# Shaping a minibinder against a Gluconobacter protein

The starting design is a 63-residue minibinder with no reliably predicted place on its target, a phosphatidylglycerol lysyltransferase domain-containing protein from Gluconobacter.

Target sequence, possibly a single domain: MQRHLGPIWWRSMIYDAHTAVGRWFLGFSALCGFYVLWRGMRRTRIRFEAWTAENAHRYHSLAHALPQLGARRPTGLLLDEAGRAAIPFLRTGQFIIGLGDPAGSERNCVAAIWRLRDLALQEGCKLAFIQVGQSLMAVYNDLGLTVCPDRTAGTVCCFSEDYRMLRAFLKGEERLARKRQPQAASGLTGS

Starting binder: MSERFKELFARALKLAEEIEEQDDVEDPIIFFKGGNVIVIVFYKNGNTTVYRFPNPDAEEDDQ

All structures and binding outcomes here come from computation, not measurement. Each candidate is made from, and compared with, the template: the best design so far. Residues belong to the binder unless identified as the target's.

## 1. Leu13Tyr, Asp27Ala and Phe42Glu

What happens when the helix gains an aromatic ring, one strand loses an acid and another gains one?

Prediction: Computed binding is essentially unchanged. Neither design settles into a definite position, so there are no contacts to compare. The starting design remains the template.

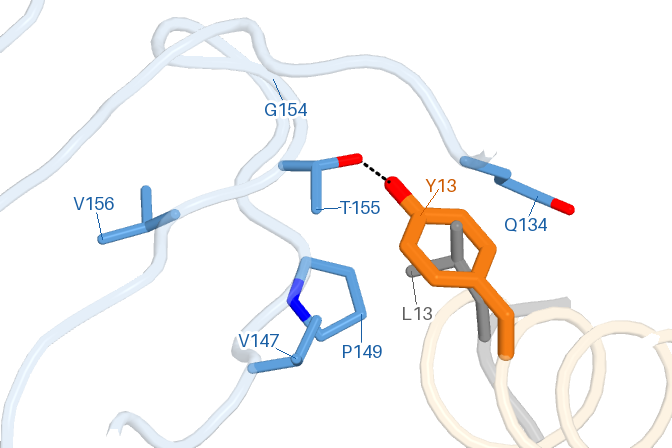
Leu13Tyr near target Gln134, Val147 and Pro149, with the old side chain gray, the new one orange and target residues blue. These views use one predicted model apiece and draw its polar contacts as dashes; the description keeps to bonds found in a majority of the models.

## 2. Ala10Pro, Asp27His and Pro28Val

What if a proline enters the helix while the first strand gives up an acid and a proline?

Prediction: The candidate ranks higher and becomes the template. The binder now has a defined placement, with Pro10 against target Gln134, His27 against target Tyr163 and Val28 against target Pro149. Valine generally suits a strand better than proline, and histidine offers tyrosine a ring to lean on, but no mutation can be credited alone.

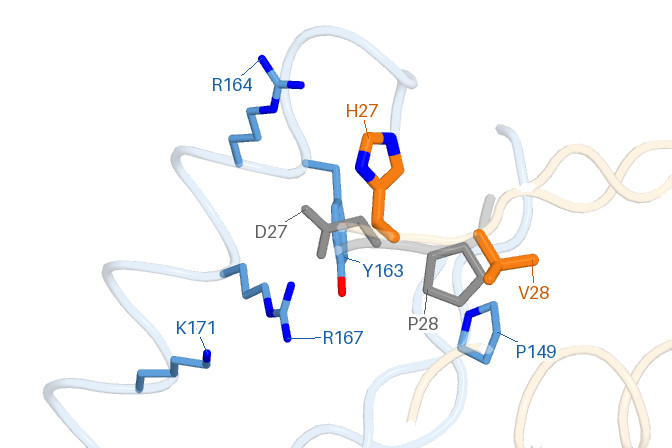
Asp27His and Pro28Val with target Pro149, Tyr163, Arg164 and Arg167.

## 3. Glu20Lys and Ile29Val

How does a charge reversal in the helix fare alongside a smaller strand residue?

Prediction: Computed binding goes down sharply, and the placement becomes uncertain. Glu20 rests on target Pro149, while Ile29 only grazes target Thr146, Val147 and Cys148. Lysine might seem a better neighbor for the target's nearby Asp150, but that simple charge argument fails for this pair.

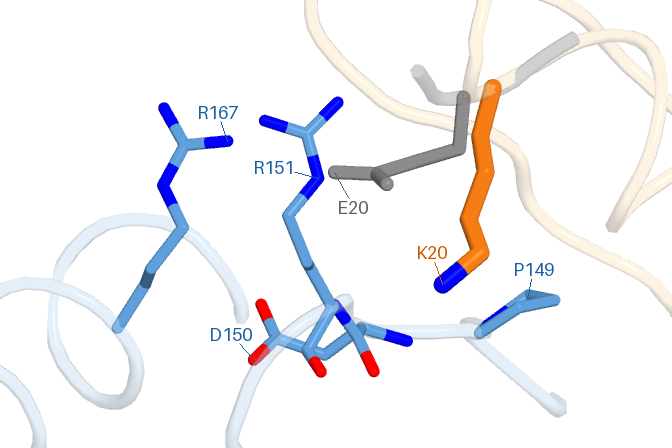
Glu20Lys with target Pro149, Asp150, Arg151 and Arg167.

## 4. Glu17Gln and His27Arg

What follows from neutralizing a helix acid and putting arginine in the first strand?

Prediction: The pair is expected to hurt, and no dependable binding position remains. In the template, Glu17 merely brushes target Pro149 and Thr155, whereas His27 lies against target Tyr163. Losing that ring contact is a plausible cause.

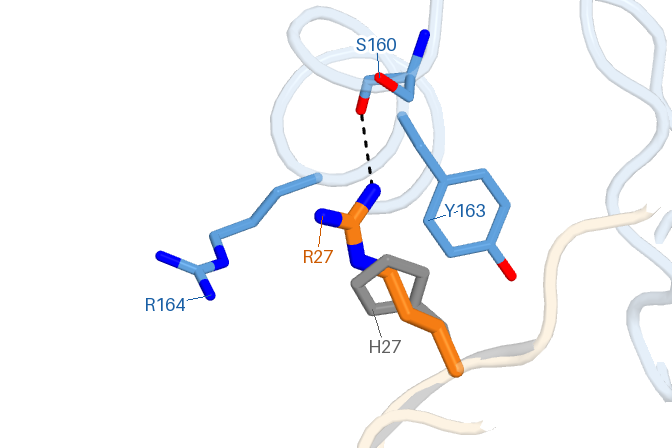
His27Arg with target Ser160, Tyr163 and Arg164.

## 5. Ala16Val, Val28Ala and Phe32Leu

Does it matter if three nonpolar side chains change size?

Prediction: This candidate ranks far lower and has no clear placement. In the template, Val28 sits on target Pro149, Ala16 skims the same ring, and Phe32 covers target Met137 and Asn141. The smaller strand residues may leave gaps, or Val16 may crowd the site.

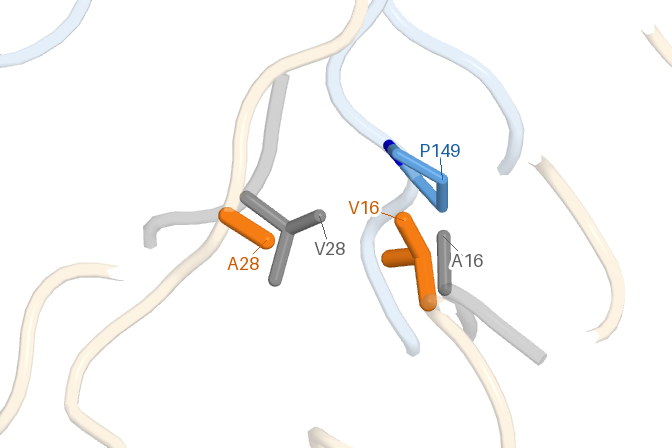
Val28Ala and Ala16Val around target Pro149.

## 6. Glu26Asp and Ile29Glu

What about shortening one acid in the first strand and adding another?

Prediction: Computed binding goes up, and both mutations are carried forward. Asp26 keeps the backbone hydrogen bond to target Arg167 and adds a salt bridge with it, perhaps because the shorter side chain positions its charge better. Glu29 settles against target Thr146, which isoleucine hardly reaches. Elsewhere, Met1, Phe9 and Glu17 gain contacts with target Ala138, Val156 and Pro149, respectively.

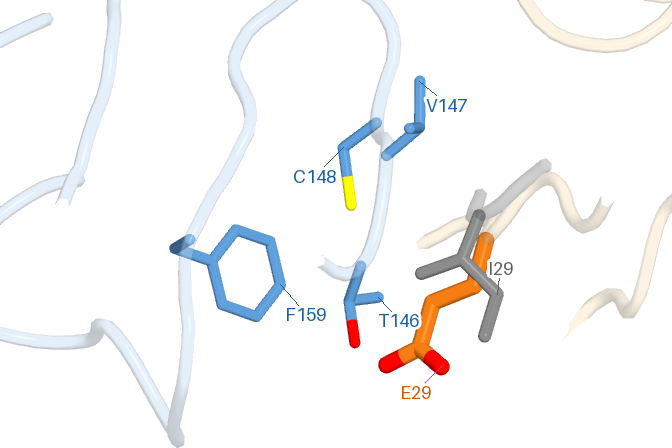
Ile29Glu with target Thr146, Val147, Cys148 and Phe159.

## 7. Thr48Ile

What does a more hydrophobic residue do in the third strand?

Prediction: It is expected to help, and it joins the template. Neither residue steadily touches the target, so the effect is probably indirect, perhaps through the binder's fold. Salt bridges form from Glu20 to target Arg151 and from Asp26 to target Arg164, and Glu21 gains a backbone hydrogen bond to target Arg151. Phe9 and Leu13 give up some packing.

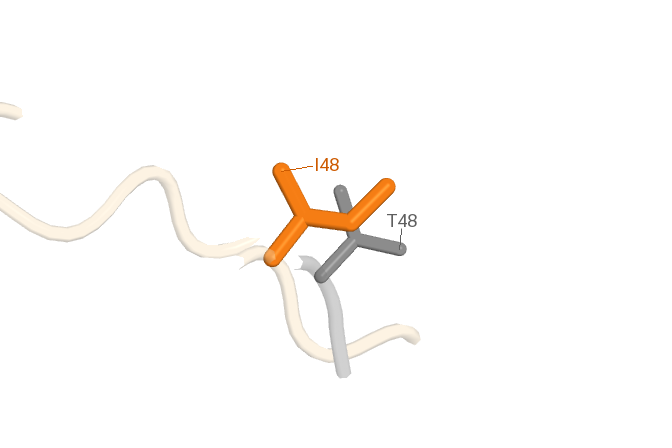
Thr48Ile, with no target residue close enough to draw.

## 8. Leu13Val and Ile30Glu

Suppose a helix leucine shrinks and a strand isoleucine becomes acidic: what then?

Prediction: Computed binding goes down steeply, leaving no trustworthy placement. In the template, Leu13 contacts target Gln134, while Ile30 lies against target Val147 and hydrogen-bonds with it backbone to backbone. A charge on this nonpolar patch could disrupt the strand pairing, though Val13 may contribute too.

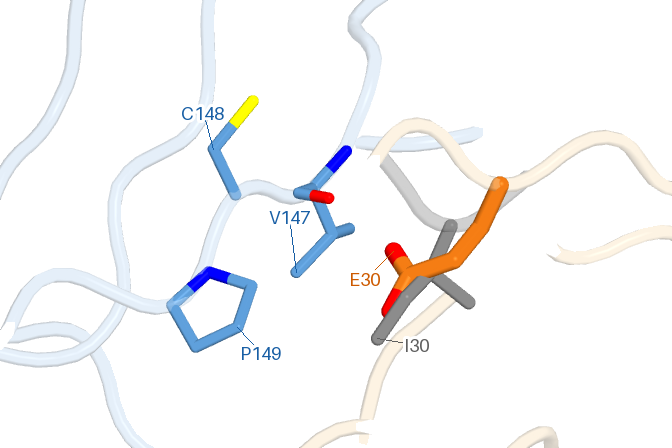
Ile30Glu laid onto the template's pose, with target Val147, Cys148 and Pro149.

## 9. Leu8Asn and Asp62Val

How does the binder respond to a polar residue in its helix and a nonpolar one near its end?

Prediction: It ranks higher, making this the new template. Neither position has a lasting target contact before or after. Glu20, however, gains contact with target Asp150 and a hydrogen bond to the backbone of target Arg151, and Ile30 reaches target Pro149. How the mutations bring this about is unclear.

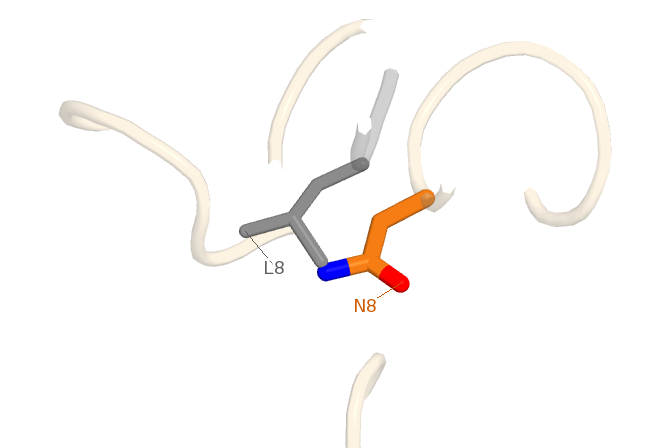
Leu8Asn, with no target residue within drawing range.

## 10. Phe32Gln

What happens when an amide replaces this aromatic ring in the first strand?

Prediction: The mutation is expected to hurt greatly, and the binder loses its defined position. Phe32 nestles against target Met137, Ala138 and Asn141, with a backbone hydrogen bond to the last. Flexible, polar glutamine probably cannot supply the broad nonpolar face that suits this target helix.

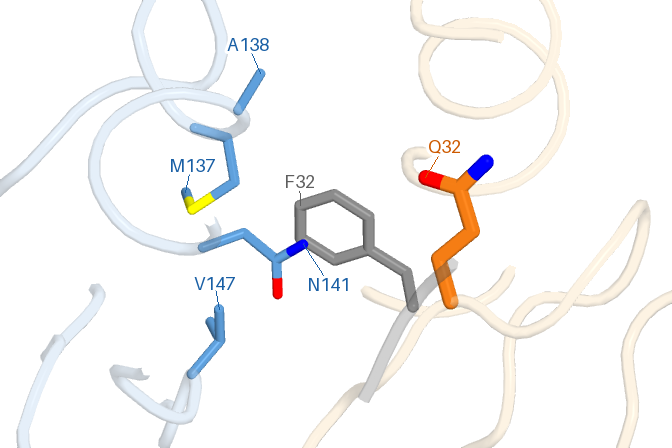
Phe32Gln laid onto the template's pose, with target Met137, Ala138, Asn141 and Val147.

## 11. Phe31His

How does a smaller, more polar ring fare one position earlier?

Prediction: The candidate ranks lower. Phe31 leans on target Thr146, whereas histidine holds no steady contact, perhaps because it suits threonine's methyl group less well. Phe9 also loses target Val147 and Glu20 loses target Asp150, and new packing by Met1 and Leu13 does not compensate.

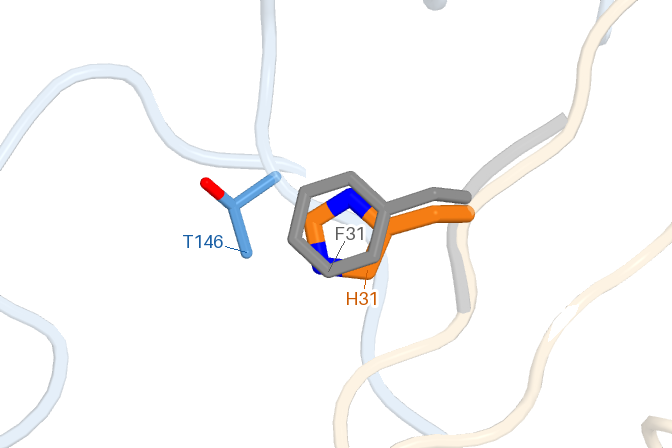
Phe31His beside target Thr146.

## 12. Ile40Val

What comes of removing a single carbon from the second strand?

Prediction: Computed binding goes down. Neither side chain engages the target, yet Ile30 leaves target Pro149, and Phe32 loses both its contact with target Ala138 and its hydrogen bond to target Asn141. Ile40 may support the binding strand from within the fold.

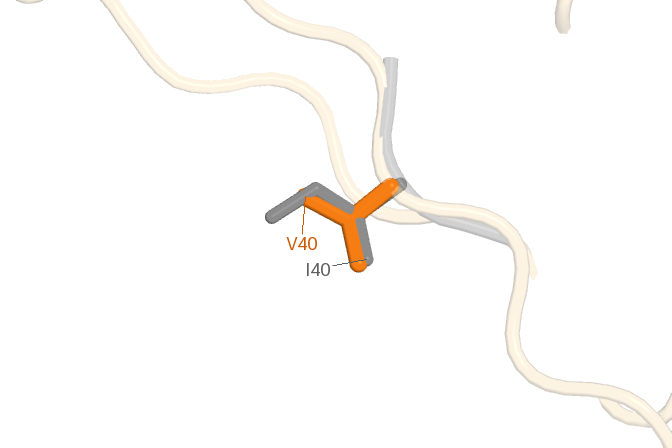
Ile40Val, with no target residue near enough to show.

## 13. Lys33Asp

What if this first-strand residue switches from positive to negative?

Prediction: The switch is expected to hurt. Position 33 has no persistent target partner either way, but Met1, Ile30 and Phe32 lose contact with target Ala138, Pro149 and Met137, respectively. Aspartate tends to suit strands poorly and may unsettle its neighbors.

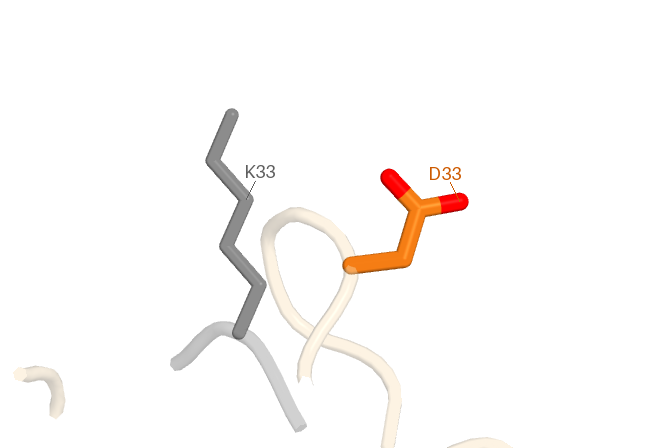
Lys33Asp, with no target residue in range.

## 14. Phe31His, Pro54Arg and Asn55Gly

How does His31 behave when two loop mutations accompany it?

Prediction: The combination ranks lower, and the binder shifts on the target. The contact with target Thr146 disappears again, and the loop positions remain off the interface, although Leu13 picks up target Pro149, Gly154 and Val156. The contact changes resemble those in candidate 11, suggesting that His31 is enough to explain the decline.

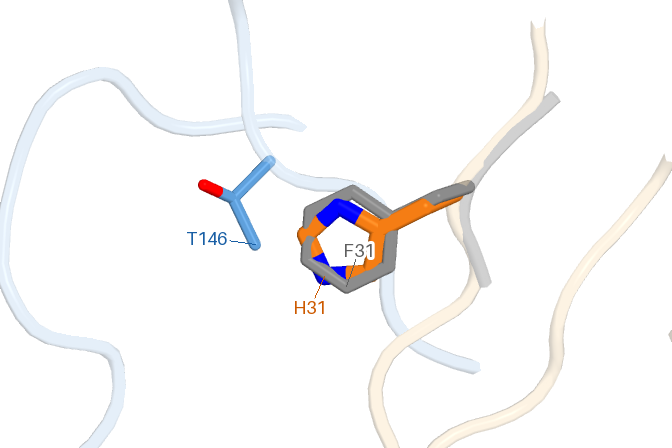
Phe31His in this candidate, with target Thr146.

## 15. Lys14Pro

What does another proline do to the helix?

Prediction: Computed binding goes down. Neither residue holds on to the target, but proline lacks a backbone amide hydrogen and may distort the helix here. Phe5 gains target Ala138 and Asn141, while Met1, Ile30 and Phe31 each lose packing. The proline accepted at position 10 is evidently no guide to position 14.

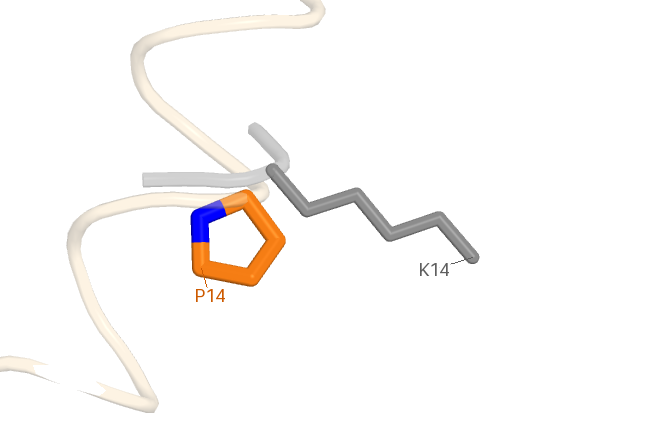
Lys14Pro, with no target residue close enough to appear.

## 16. Asn36Asp and Ala58Val

What results from an acid in the second strand and a bulkier loop residue?

Prediction: Together they are expected to hurt. Both positions stay off the interface, yet Phe32 loses target Ala138 and its hydrogen bond to target Asn141. The contacts do not reveal which mutation disturbs it.

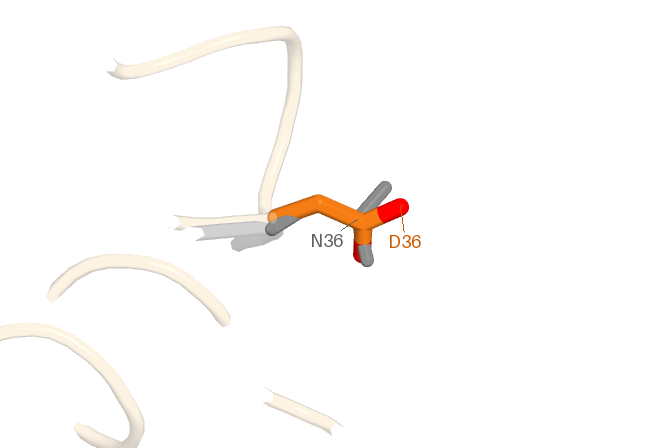
Asn36Asp, with no target residue nearby to draw.

## 17. Glu20Gln, Glu29Asp and Phe32Glu

What if one acid is neutralized, another shortened and a third introduced?

Prediction: The candidate ranks far lower and cannot be placed reliably. In the template, Glu20 hydrogen-bonds to the target's Arg151 backbone, and Glu29 touches target Thr146 and hydrogen-bonds to target Ser160, which aspartate might not reach. Given candidate 10, removing the Phe32 ring from target Met137 is a likely contributor.

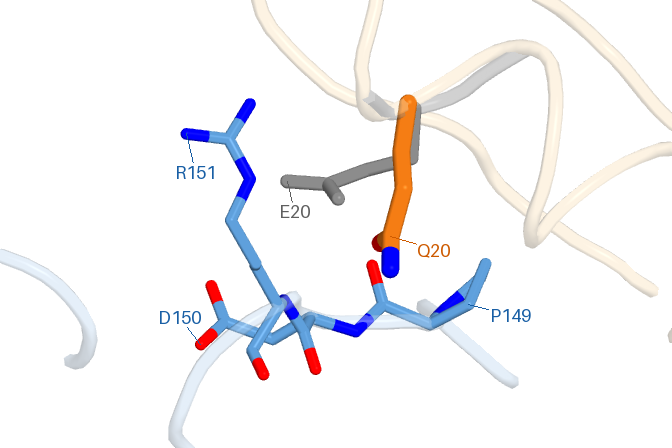
Glu20Gln laid onto the template's pose, with target Pro149, Asp150 and Arg151.

## 18. Glu20Ala and Pro54Arg

How does trimming the helix glutamate play out alongside a loop arginine?

Prediction: Computed binding goes down. Glu20 rests against target Pro149 and Asp150 and bonds to the target's Arg151 backbone, while alanine only grazes that proline. Those interactions may outweigh the repulsion between the acids. Position 54 makes no steady contact, but its mutation is never tested alone.

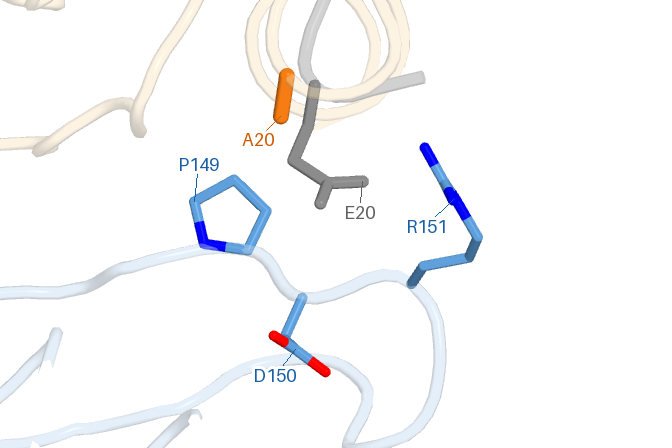
Glu20Ala with target Pro149, Asp150 and Arg151.

## What this target wants from a binder

Candidate 9 is the best overall, with predicted binding far above the start and a confidently modelled interface. It carries Leu8Asn, Ala10Pro, Glu26Asp, Asp27His, Pro28Val, Ile29Glu, Thr48Ile and Asp62Val.

Final binder: MSERFKENFPRALKLAEEIEEQDDVDHVEIFFKGGNVIVIVFYKNGNITVYRFPNPDAEEDVQ

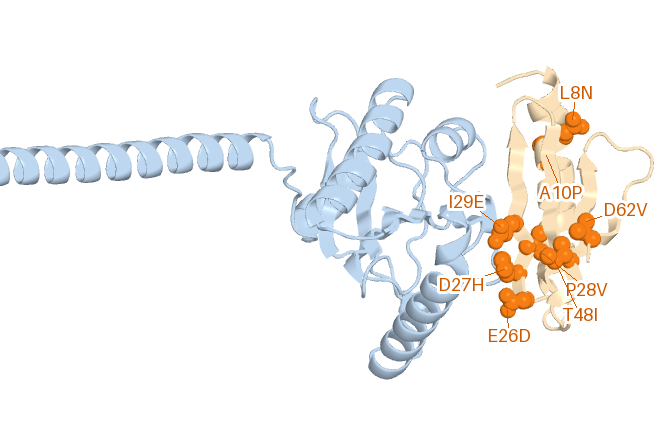
The final complex, with the target pale blue, the binder pale orange and side chains that differ from the start as orange spheres.

The predictions favor a strand that pairs with target Val147 through a nonpolar Ile30, followed by Phe31 on target Thr146 and Phe32 on target Met137, Ala138 and Asn141. Single mutations support both phenylalanines.

Evidence from combined mutations favors Asp26 beside target Arg164 and Arg167, a histidine ring at 27 on target Tyr163, Val28 on target Pro149, and glutamates at 20 and 29 reaching the target's Arg151 backbone and Ser160. Phe5, Phe9 and Leu13 add nonpolar packing from the helix around target Gln134 and Met137.

The predictions disfavor polar replacements at positions 30 to 32 and combinations that remove Glu20. Away from the interface, they also argue against shrinking Ile40, placing aspartate at 33 or putting proline at 14.